# Mutating a nanobody against a putative sterol carrier protein

The target was a putative sterol carrier protein from Flammeovirgaceae.

Target sequence: MENVTVEEIMKSYQVRFLKDKAEGKTLCIQFDISGEGGKAFTLQIQNGTLETIEGLEGNADCVMSATAENYIQLETGVLNPVTAMFTGKVKASNMLKVTEFTSLFRGFVSVKNEGLI

Starting nanobody, numbered sequentially rather than by an antibody scheme: QVQLQESGGGLVQAGGSLRLSCAASGNTSGIYVMGWYRQAPGKEREFVASIDRYGEIDYADSVKGRFTISRDNAKNTVYLQMNSLKPEDTAVYYCAVVKLLGRSLYAIALYWGQGTQVTVSS

Predicted starting complex, target first:
């Protein structure tokens, strides 16, 4: 997957969002993506809706931290999530919330291969 | 429910070698990655090396070329061969294991050993 950017991944979450699984759920995940091409953003899930907010906003249930390179590699399937967390290439403040978060979204590669993004 | 038993630490002169071992016992099904962290006095615990169930290996940059991780699957044991040791390698070395709790790579349990001291004198 060539030339994927953090911006492209951030925007993809709206297409990847599984609204029916998010009914009645509230979840705030902050992404602190550092280095060249990085950016900070927040995904707020509330009552089956998803809002993307620039910056680290609100009271996060979990903060995800990585360099842009590692985050892109994670989202494009190059970097295994377990290895990423074990080696410290991707950090999360609450793994239970990461697990909940991932259950509410389709994978980036899947939706890209279907031409939806 | 995974018990980790570390061995092989000690005092060694700079330029010397040590081999650490970590044996996992108990409910070891679902072990996905085994590896090593270390913590020097006054510093945060840092990643050293790991090997996953498929044989994929990762090293911290500070130890590449000097340390070698390996495993014996029959014994559920991981080894860390540490060569060309420097005083900066002085730390408590912790074995760590990630076990999968289900089909998701995000549903995991992390287990730590009690640590073994490595001291490298100049």
């Amino acid at each position: 997957m060539e030339n994927v950017t953090v911006e492209e991944i951030m925007k993809s979450y709206q297409v990847r969002f599984l609204k029916d699984k998010a009914e009645g759920k509230t979840l705030c995940i902050q992404f602190d993506i550092s280095g060249e091409g990085g950016k900070a953003f927040t995904l707020q899930i509330q009552n089956g809706t998803l809002e993307t907010i620039e910056g680290l906003e609100g009271n996060a249930d979990c903060v995800m931290s990585a360099t842009a390179e590692n985050y892109i590699q994670l989202e494009t399937g190059v970097l295994n999530p377990v290895t990423a967390m074990f080696t410290g290439k991707v950090k999360a403040s609450n793994m239970l919330k990461v697990t909940e978060f991932t259950s509410l979204f389709r994978g980036f590669v899947s939706v890209k291969n279907e031409g939806l993004i | 429910q995974v018990q980790l038993q570390e061995s092989g630490g000690g005092l060694v002169q700079a330029g010397g070698s040590l081999r650490l071992s970590c044996a996992a016992s108990g409910n070891t099904s679902g072990i996905y990655v085994m590896g090593w962290y270390r913590q020097a006095p006054g510093k945060e615990r840092e990643f050293v090396a790991s090997i996953d169930r498929y044989g994929e290996i990762d090293y911290a940059d500070s130890v590449k070329g000097r340390f070698t991780i390996s495993r014996d699957n029959a014994k559920n044991t991981v080894y860390l061969q540490m060569n060309s040791l420097k005083p900066e390698d002085t730390a408590v070395y912790y074995c760590a294991v990630v076990k999968l709790l289900g089909r998701s790579l995000y549903a995991i349990a992390l287990y730590w050993g009690q640590g073994t001291q490595v001291t490298v004198s100049s």

All structures and binding outcomes here were predicted by computation, and none came from an experiment.

## Trial 1

S104N, A107D and I108F together scored about level with the starting design, which remained the running best. In CDR3, N104 gained a hydrogen bond to target T102, while D107, like the alanine, only grazed target T99. The larger F108 reached target V82, M85 and M95, but binder L105 lost target V82. The added contacts brought no clear benefit.

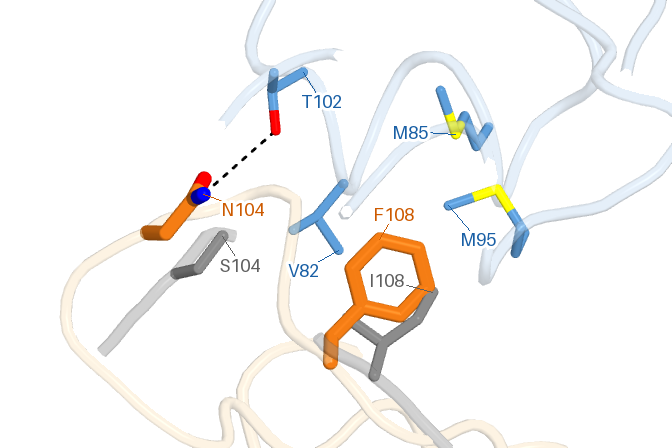
I108F and S104N beside target V82, M85, M95 and T102, with old side chains gray, new ones orange and target residues blue. In every panel, a dashed line is a polar contact in that particular model; only those that persist from model to model count as bonds in the text.

## Trial 2

M34L, L100I and Y106V scored far below the running best. The variant could not be placed reliably on the target. Binder M34 and L100 had been marginal to the interface, whereas Y106 in CDR3 had lain against target P81, M85, V98 and T102, with a backbone hydrogen bond to T99. Trading that broad ring for a short valine was the likeliest cause.

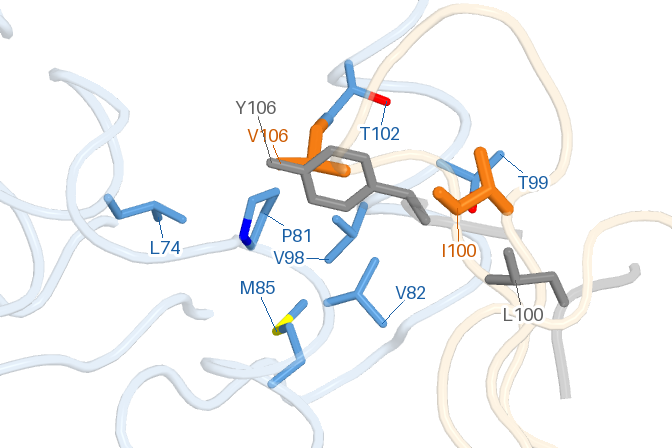
Y106V and L100I with target P81, V82, M85, V98 and T102.

## Trial 3

Pairing I108F with L110T left predicted binding essentially unchanged, and neither was kept. F108 again covered target V82, M85 and M95, where isoleucine had only brushed V82. T110 gave up a faint contact with target F86, and binder V33 picked up target V82.

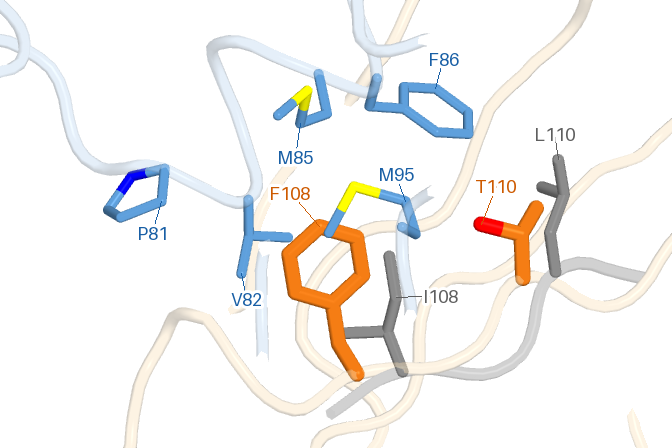
I108F and L110T near target V82, M85, F86 and M95.

## Trial 4

S104N with I108F also scored on a par with the starting design, which stayed in place. F108 made the same hydrophobic contacts, while N104 only skimmed target T99 and T102. On this background, extra packing at binder position 108 apparently was not enough.

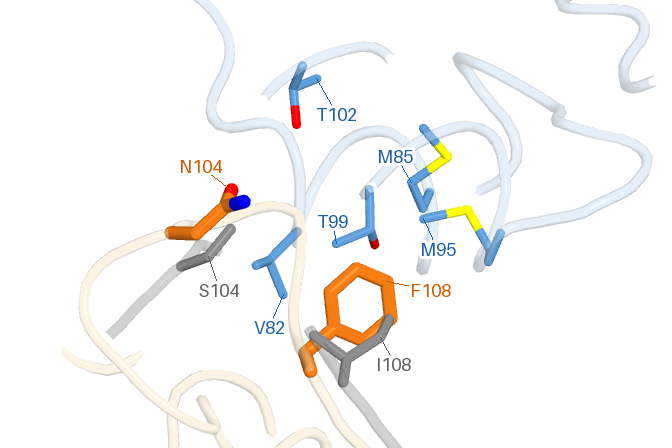
I108F and S104N with target V82, M85, M95, T99 and T102.

## Trial 5

The variant carrying Y32E, V97A and Y106D was expected to be a weaker binder than the running best. It had no dependable modelled pose. Y32 in CDR1 had hydrogen-bonded to target N80 and rested against N80 and V82, while binder V97 had hardly met the target. Both tyrosines became carboxylates, which probably suited this largely nonpolar surface poorly.

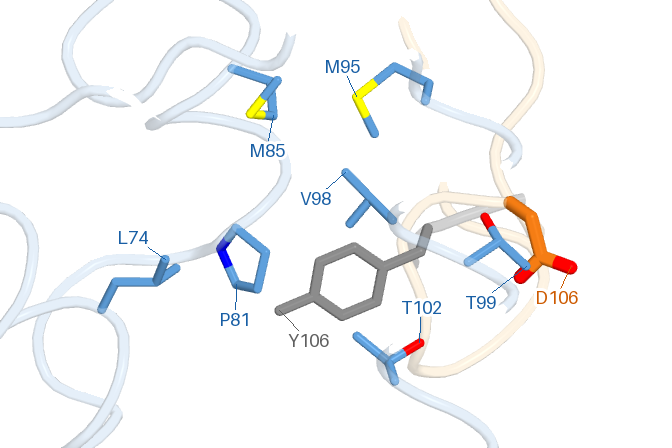
Y106D among target P81, M85, V98, T99 and T102.

## Trial 6

Y32M, G35Y and S50L scored below the running best. The binding geometry was uncertain, leaving only the old contacts as a guide. Methionine lacked the ring and hydroxyl that Y32 had presented to target N80. Binder G35 and S50 had both sat by target F86, so enlarging them may have crowded its ring.

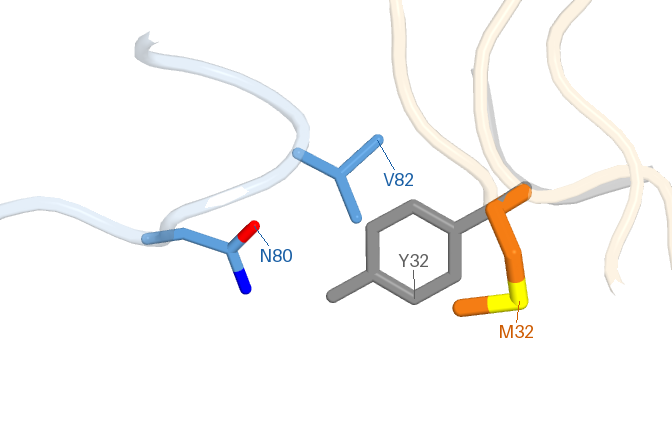
Y32M near target N80 and V82, with the variant laid onto the earlier design's pose.

## Trial 7

With V98A, S104N and A107D, the nanobody scored above the starting design and became the running best. Binder V98 had touched target V82 and F86; alanine kept only F86, and binder I108 now settled against target V82 and M85. N104 hydrogen-bonded to target T102, and D107 stayed at the edge of target T99. Packing was lost between binder Y37 and target F86, and between binder L105 and target V82.

S104N and A107D had brought no gain alongside I108F in trial 1. That pointed toward V98A, perhaps because a smaller side chain let CDR3 sit more comfortably, though it was never tested alone.

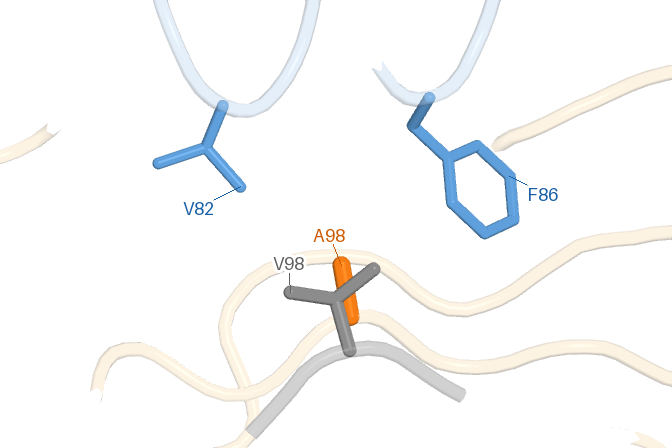
Binder V98A beside target V82 and F86.

## Trial 8

V33L, M34L and V97G scored below the new running best. L33 added target T83 to its F86 contact, L34 drifted out of touch, and G97 remained marginal. Binder Y37 regained its packing against target F86 as A98 lost its own. These exchanges did not clearly explain the drop, although glycine may have loosened the base of CDR3.

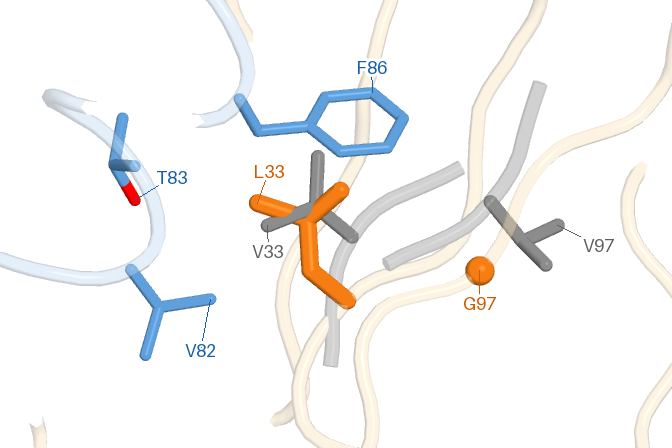
V33L and V97G with target V82, T83 and F86.

## Trial 9

D52N, A98Q and Y106H were expected to make a far weaker binder. No trustworthy pose emerged. Binder D52 had only grazed target T83, so suspicion fell on the other mutations. Glutamine may have been too long and polar beside target F86, and histidine a poor replacement for tyrosine's broad packing.

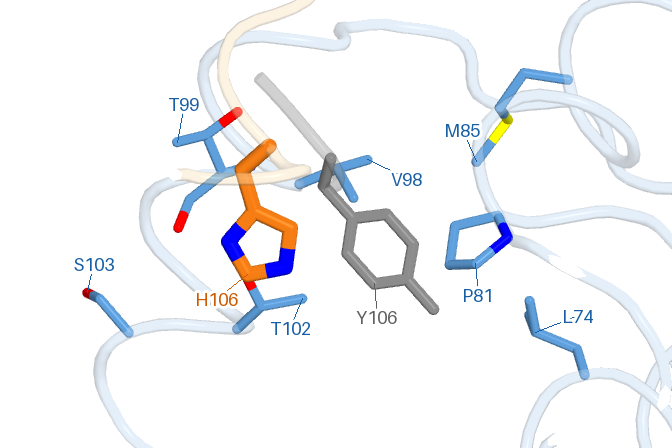
Y106H near target P81, M85, V98 and T102, with the variant superimposed on the earlier design's pose.

## Trial 10

I57P and I108F scored above the running best, and both were carried forward. F108 retained isoleucine's contacts with target V82 and M85 and extended to M95; aromatic rings often pack well with methionine. Position 57 in CDR2 made no lasting target contact before or after. Since earlier I108F variants had been neutral, the ring may have needed the A98 background, or proline may have helped indirectly.

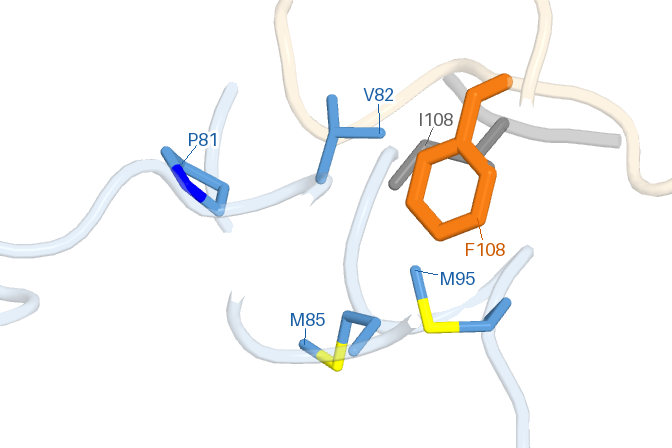
I108F against target P81, V82, M85 and M95.

## Trial 11

The combination of A98V, D107A and L110K scored far below the running best. Binder V98 regained target V82, and Y37 again leaned on target F86. A107 largely lost aspartate's packing against target T99, while K110 put a charged side chain where leucine had met target F86. Renewed crowding, the lost packing or the cost of burying lysine could each have contributed.

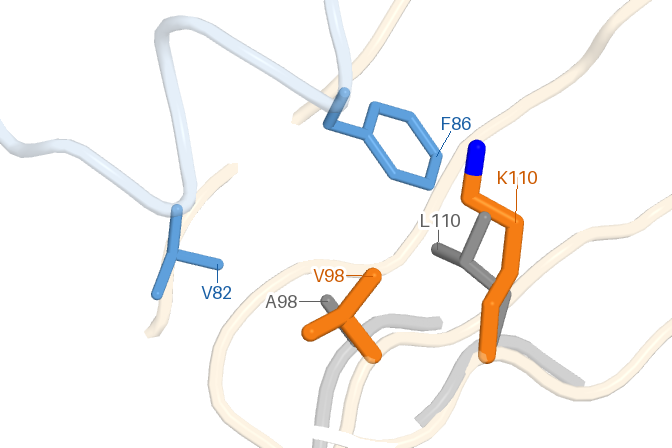
A98V and L110K beside target V82 and F86.

## Trial 12

S29F, L105P and L110T gave a design expected to be a stronger binder, and it became the running best. P105 kept leucine's contact with target P81, T110 let go of target F86, and position 29 in CDR1 stayed off the interface. No new contact accounted for the gain. Proline may have stiffened CDR3 in a useful shape, but its effect was not isolated.

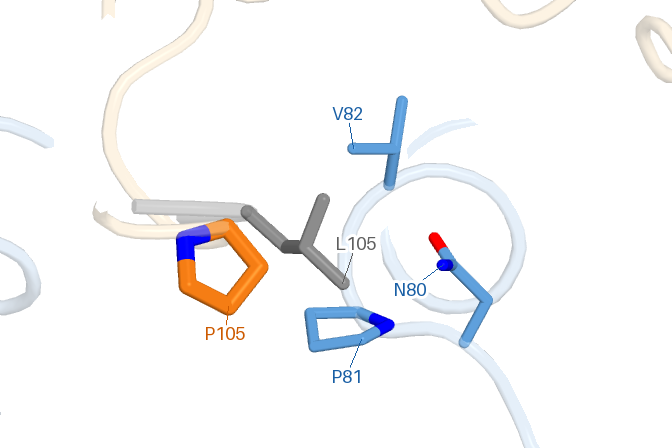
L105P next to target N80, P81 and V82.

## Trial 13

N104G, Y106R and D107N scored far below that design. G104 lost the hydrogen bond to target T102, and N107 left target T99. R106 still lay along target P81, V98 and T102, but lost M85 and the backbone bond to T99. Binder L100 also came off target V82, suggesting that much of CDR3 had loosened.

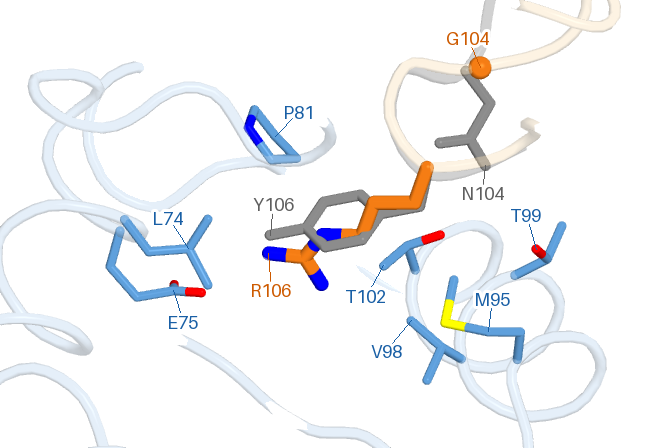
Y106R and N104G with target P81, V98, T99 and T102.

## Trial 14

With G35P, A96L and L100Y, the nanobody was expected to be a much weaker binder than the running best. Its position on the target was unresolved. Binder A96 had packed against target F86, with G35 close by, and L100 against target V82. Larger residues may have obstructed that fit, and proline could have distorted the strand at position 35.

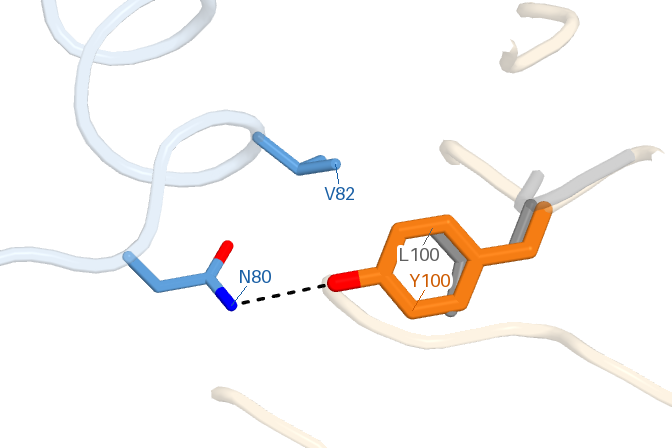
L100Y near target N80 and V82.

## Trial 15

Y32F, L100S and Y106F scored below the running best. F32 preserved the packing on target N80 and V82 but lost the hydrogen bond to N80, and the short S100 no longer reached V82. F106 kept tyrosine's packing and added target L74, yet the backbone bond to target T99 disappeared. Keeping the rings apparently could not make up for these losses.

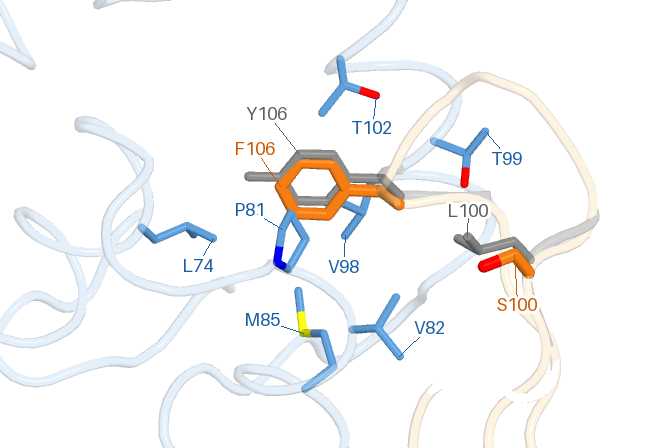
Y106F and L100S with target L74, P81, V82, M85 and T99.

## Trial 16

Together, F29R, A98V and F108I scored far below the running best. R29, like F29, stayed clear of the target. Binder V98 pressed on target V82 and F86, which alanine had only brushed in the running best, and binder V33 and Y37 gained packing there. However, I108 held only target M95, losing V82 and M85, and L100 also lost V82. This fitted the idea that a small residue at binder position 98 worked well with a large ring at 108.

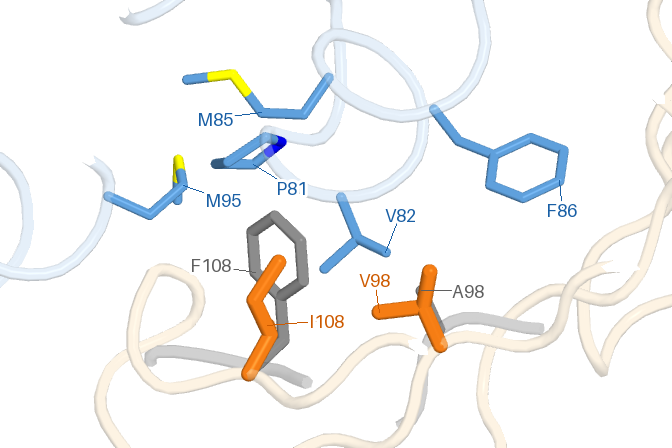
F108I and A98V beside target V82, M85, F86 and M95.

## Trial 17

Y32N, N104S and Y106F were expected to yield a far weaker binder. N32 kept target V82 but lost N80, and S104 no longer hydrogen-bonded to target T102. F106 added target M95 but again lacked the backbone bond to T99. Binder V33 gained target V82 as L100 lost it. The missing hydrogen bonds plausibly outweighed the added packing.

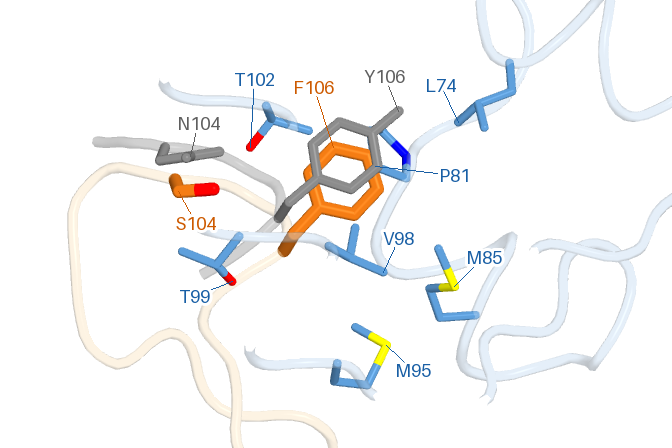
Y106F and N104S with target M85, M95, T99 and T102.

## Trial 18

The Y32H, P105G and F108L variant scored far below the running best. H32 lost target N80, G105 barely reached target P81, and L108 kept target V82 without either methionine. Binder V33 gained target V82, but L100 left it, and Y106 lost its backbone bond to target T99. A more flexible loop with less hydrophobic bulk was one likely explanation.

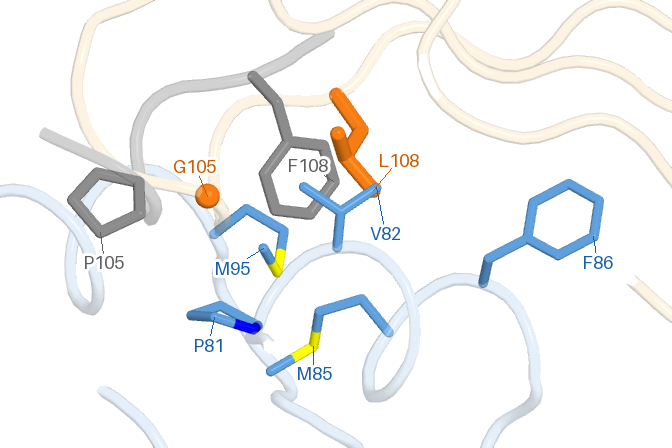
F108L and P105G near target P81, V82, M85 and M95.

## Trial 19

A96I with N104H scored below the running best. I96 still contacted target F86 and H104 still hydrogen-bonded to target T102, but binder L100 lost target V82. The bulkier side chains may have shifted CDR3, though the contacts could not show which was responsible.

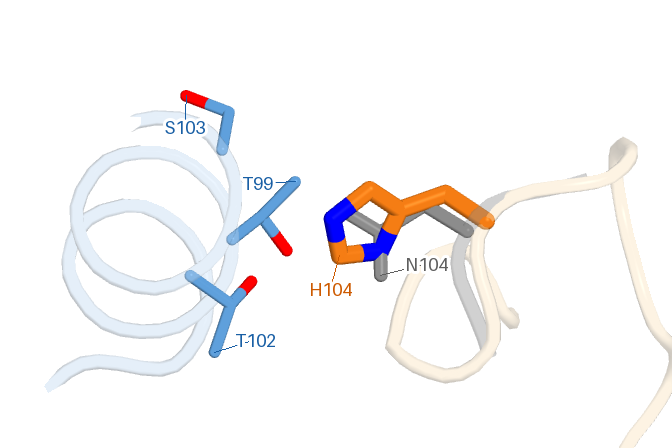
N104H beside target T99, T102 and S103.

## The overall best design

The design from trial 12 was the overall best, scoring far above the start with a confidently predicted interface. It carried S29F, I57P, V98A, S104N, L105P, A107D, I108F and L110T.

Final sequence: QVQLQESGGGLVQAGGSLRLSCAASGNTFGIYVMGWYRQAPGKEREFVASIDRYGEPDYADSVKGRFTISRDNAKNTVYLQMNSLKPEDTAVYYCAVAKLLGRNPYDFATYWGQGTQVTVSS

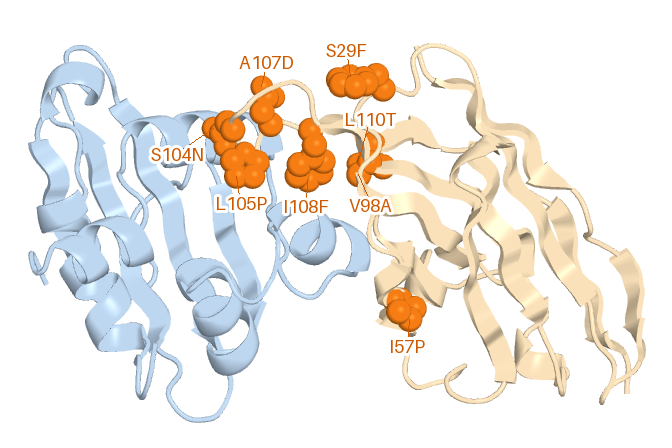
The whole final complex, with the target pale blue, the binder pale orange and side chains that differ from the start as orange spheres.

## What this target wants from a binder

The predictions favored hydrophobic coverage of the target's helices, led by CDR3. Binder Y106 spanned target P81, M85, V98 and T102, while F108 covered V82, M85 and M95. Nonpolar L100 and P105 met target V82 and P81, respectively. F108 appeared in improved designs only once A98 was present.

Around target F86, the favored binder kept G35, S50, A96 and A98 small, with V33 and framework F47 providing further packing. Polar contacts completed the site: binder Y32 hydrogen-bonded to target N80, Y37 to the F86 backbone and N104 to T102, and Y106 made a backbone bond to T99. Binder D58 formed a salt bridge with target K89, and D107 rested against target T99.

Because mutations came in groups, individual preferences remained inferences. Still, every variant replacing binder Y32 or Y106 scored lower, even with phenylalanine. The predictions also argued against adding bulk or charge around target F86, shrinking F108 once A98 was in place, and introducing glycine into CDR3.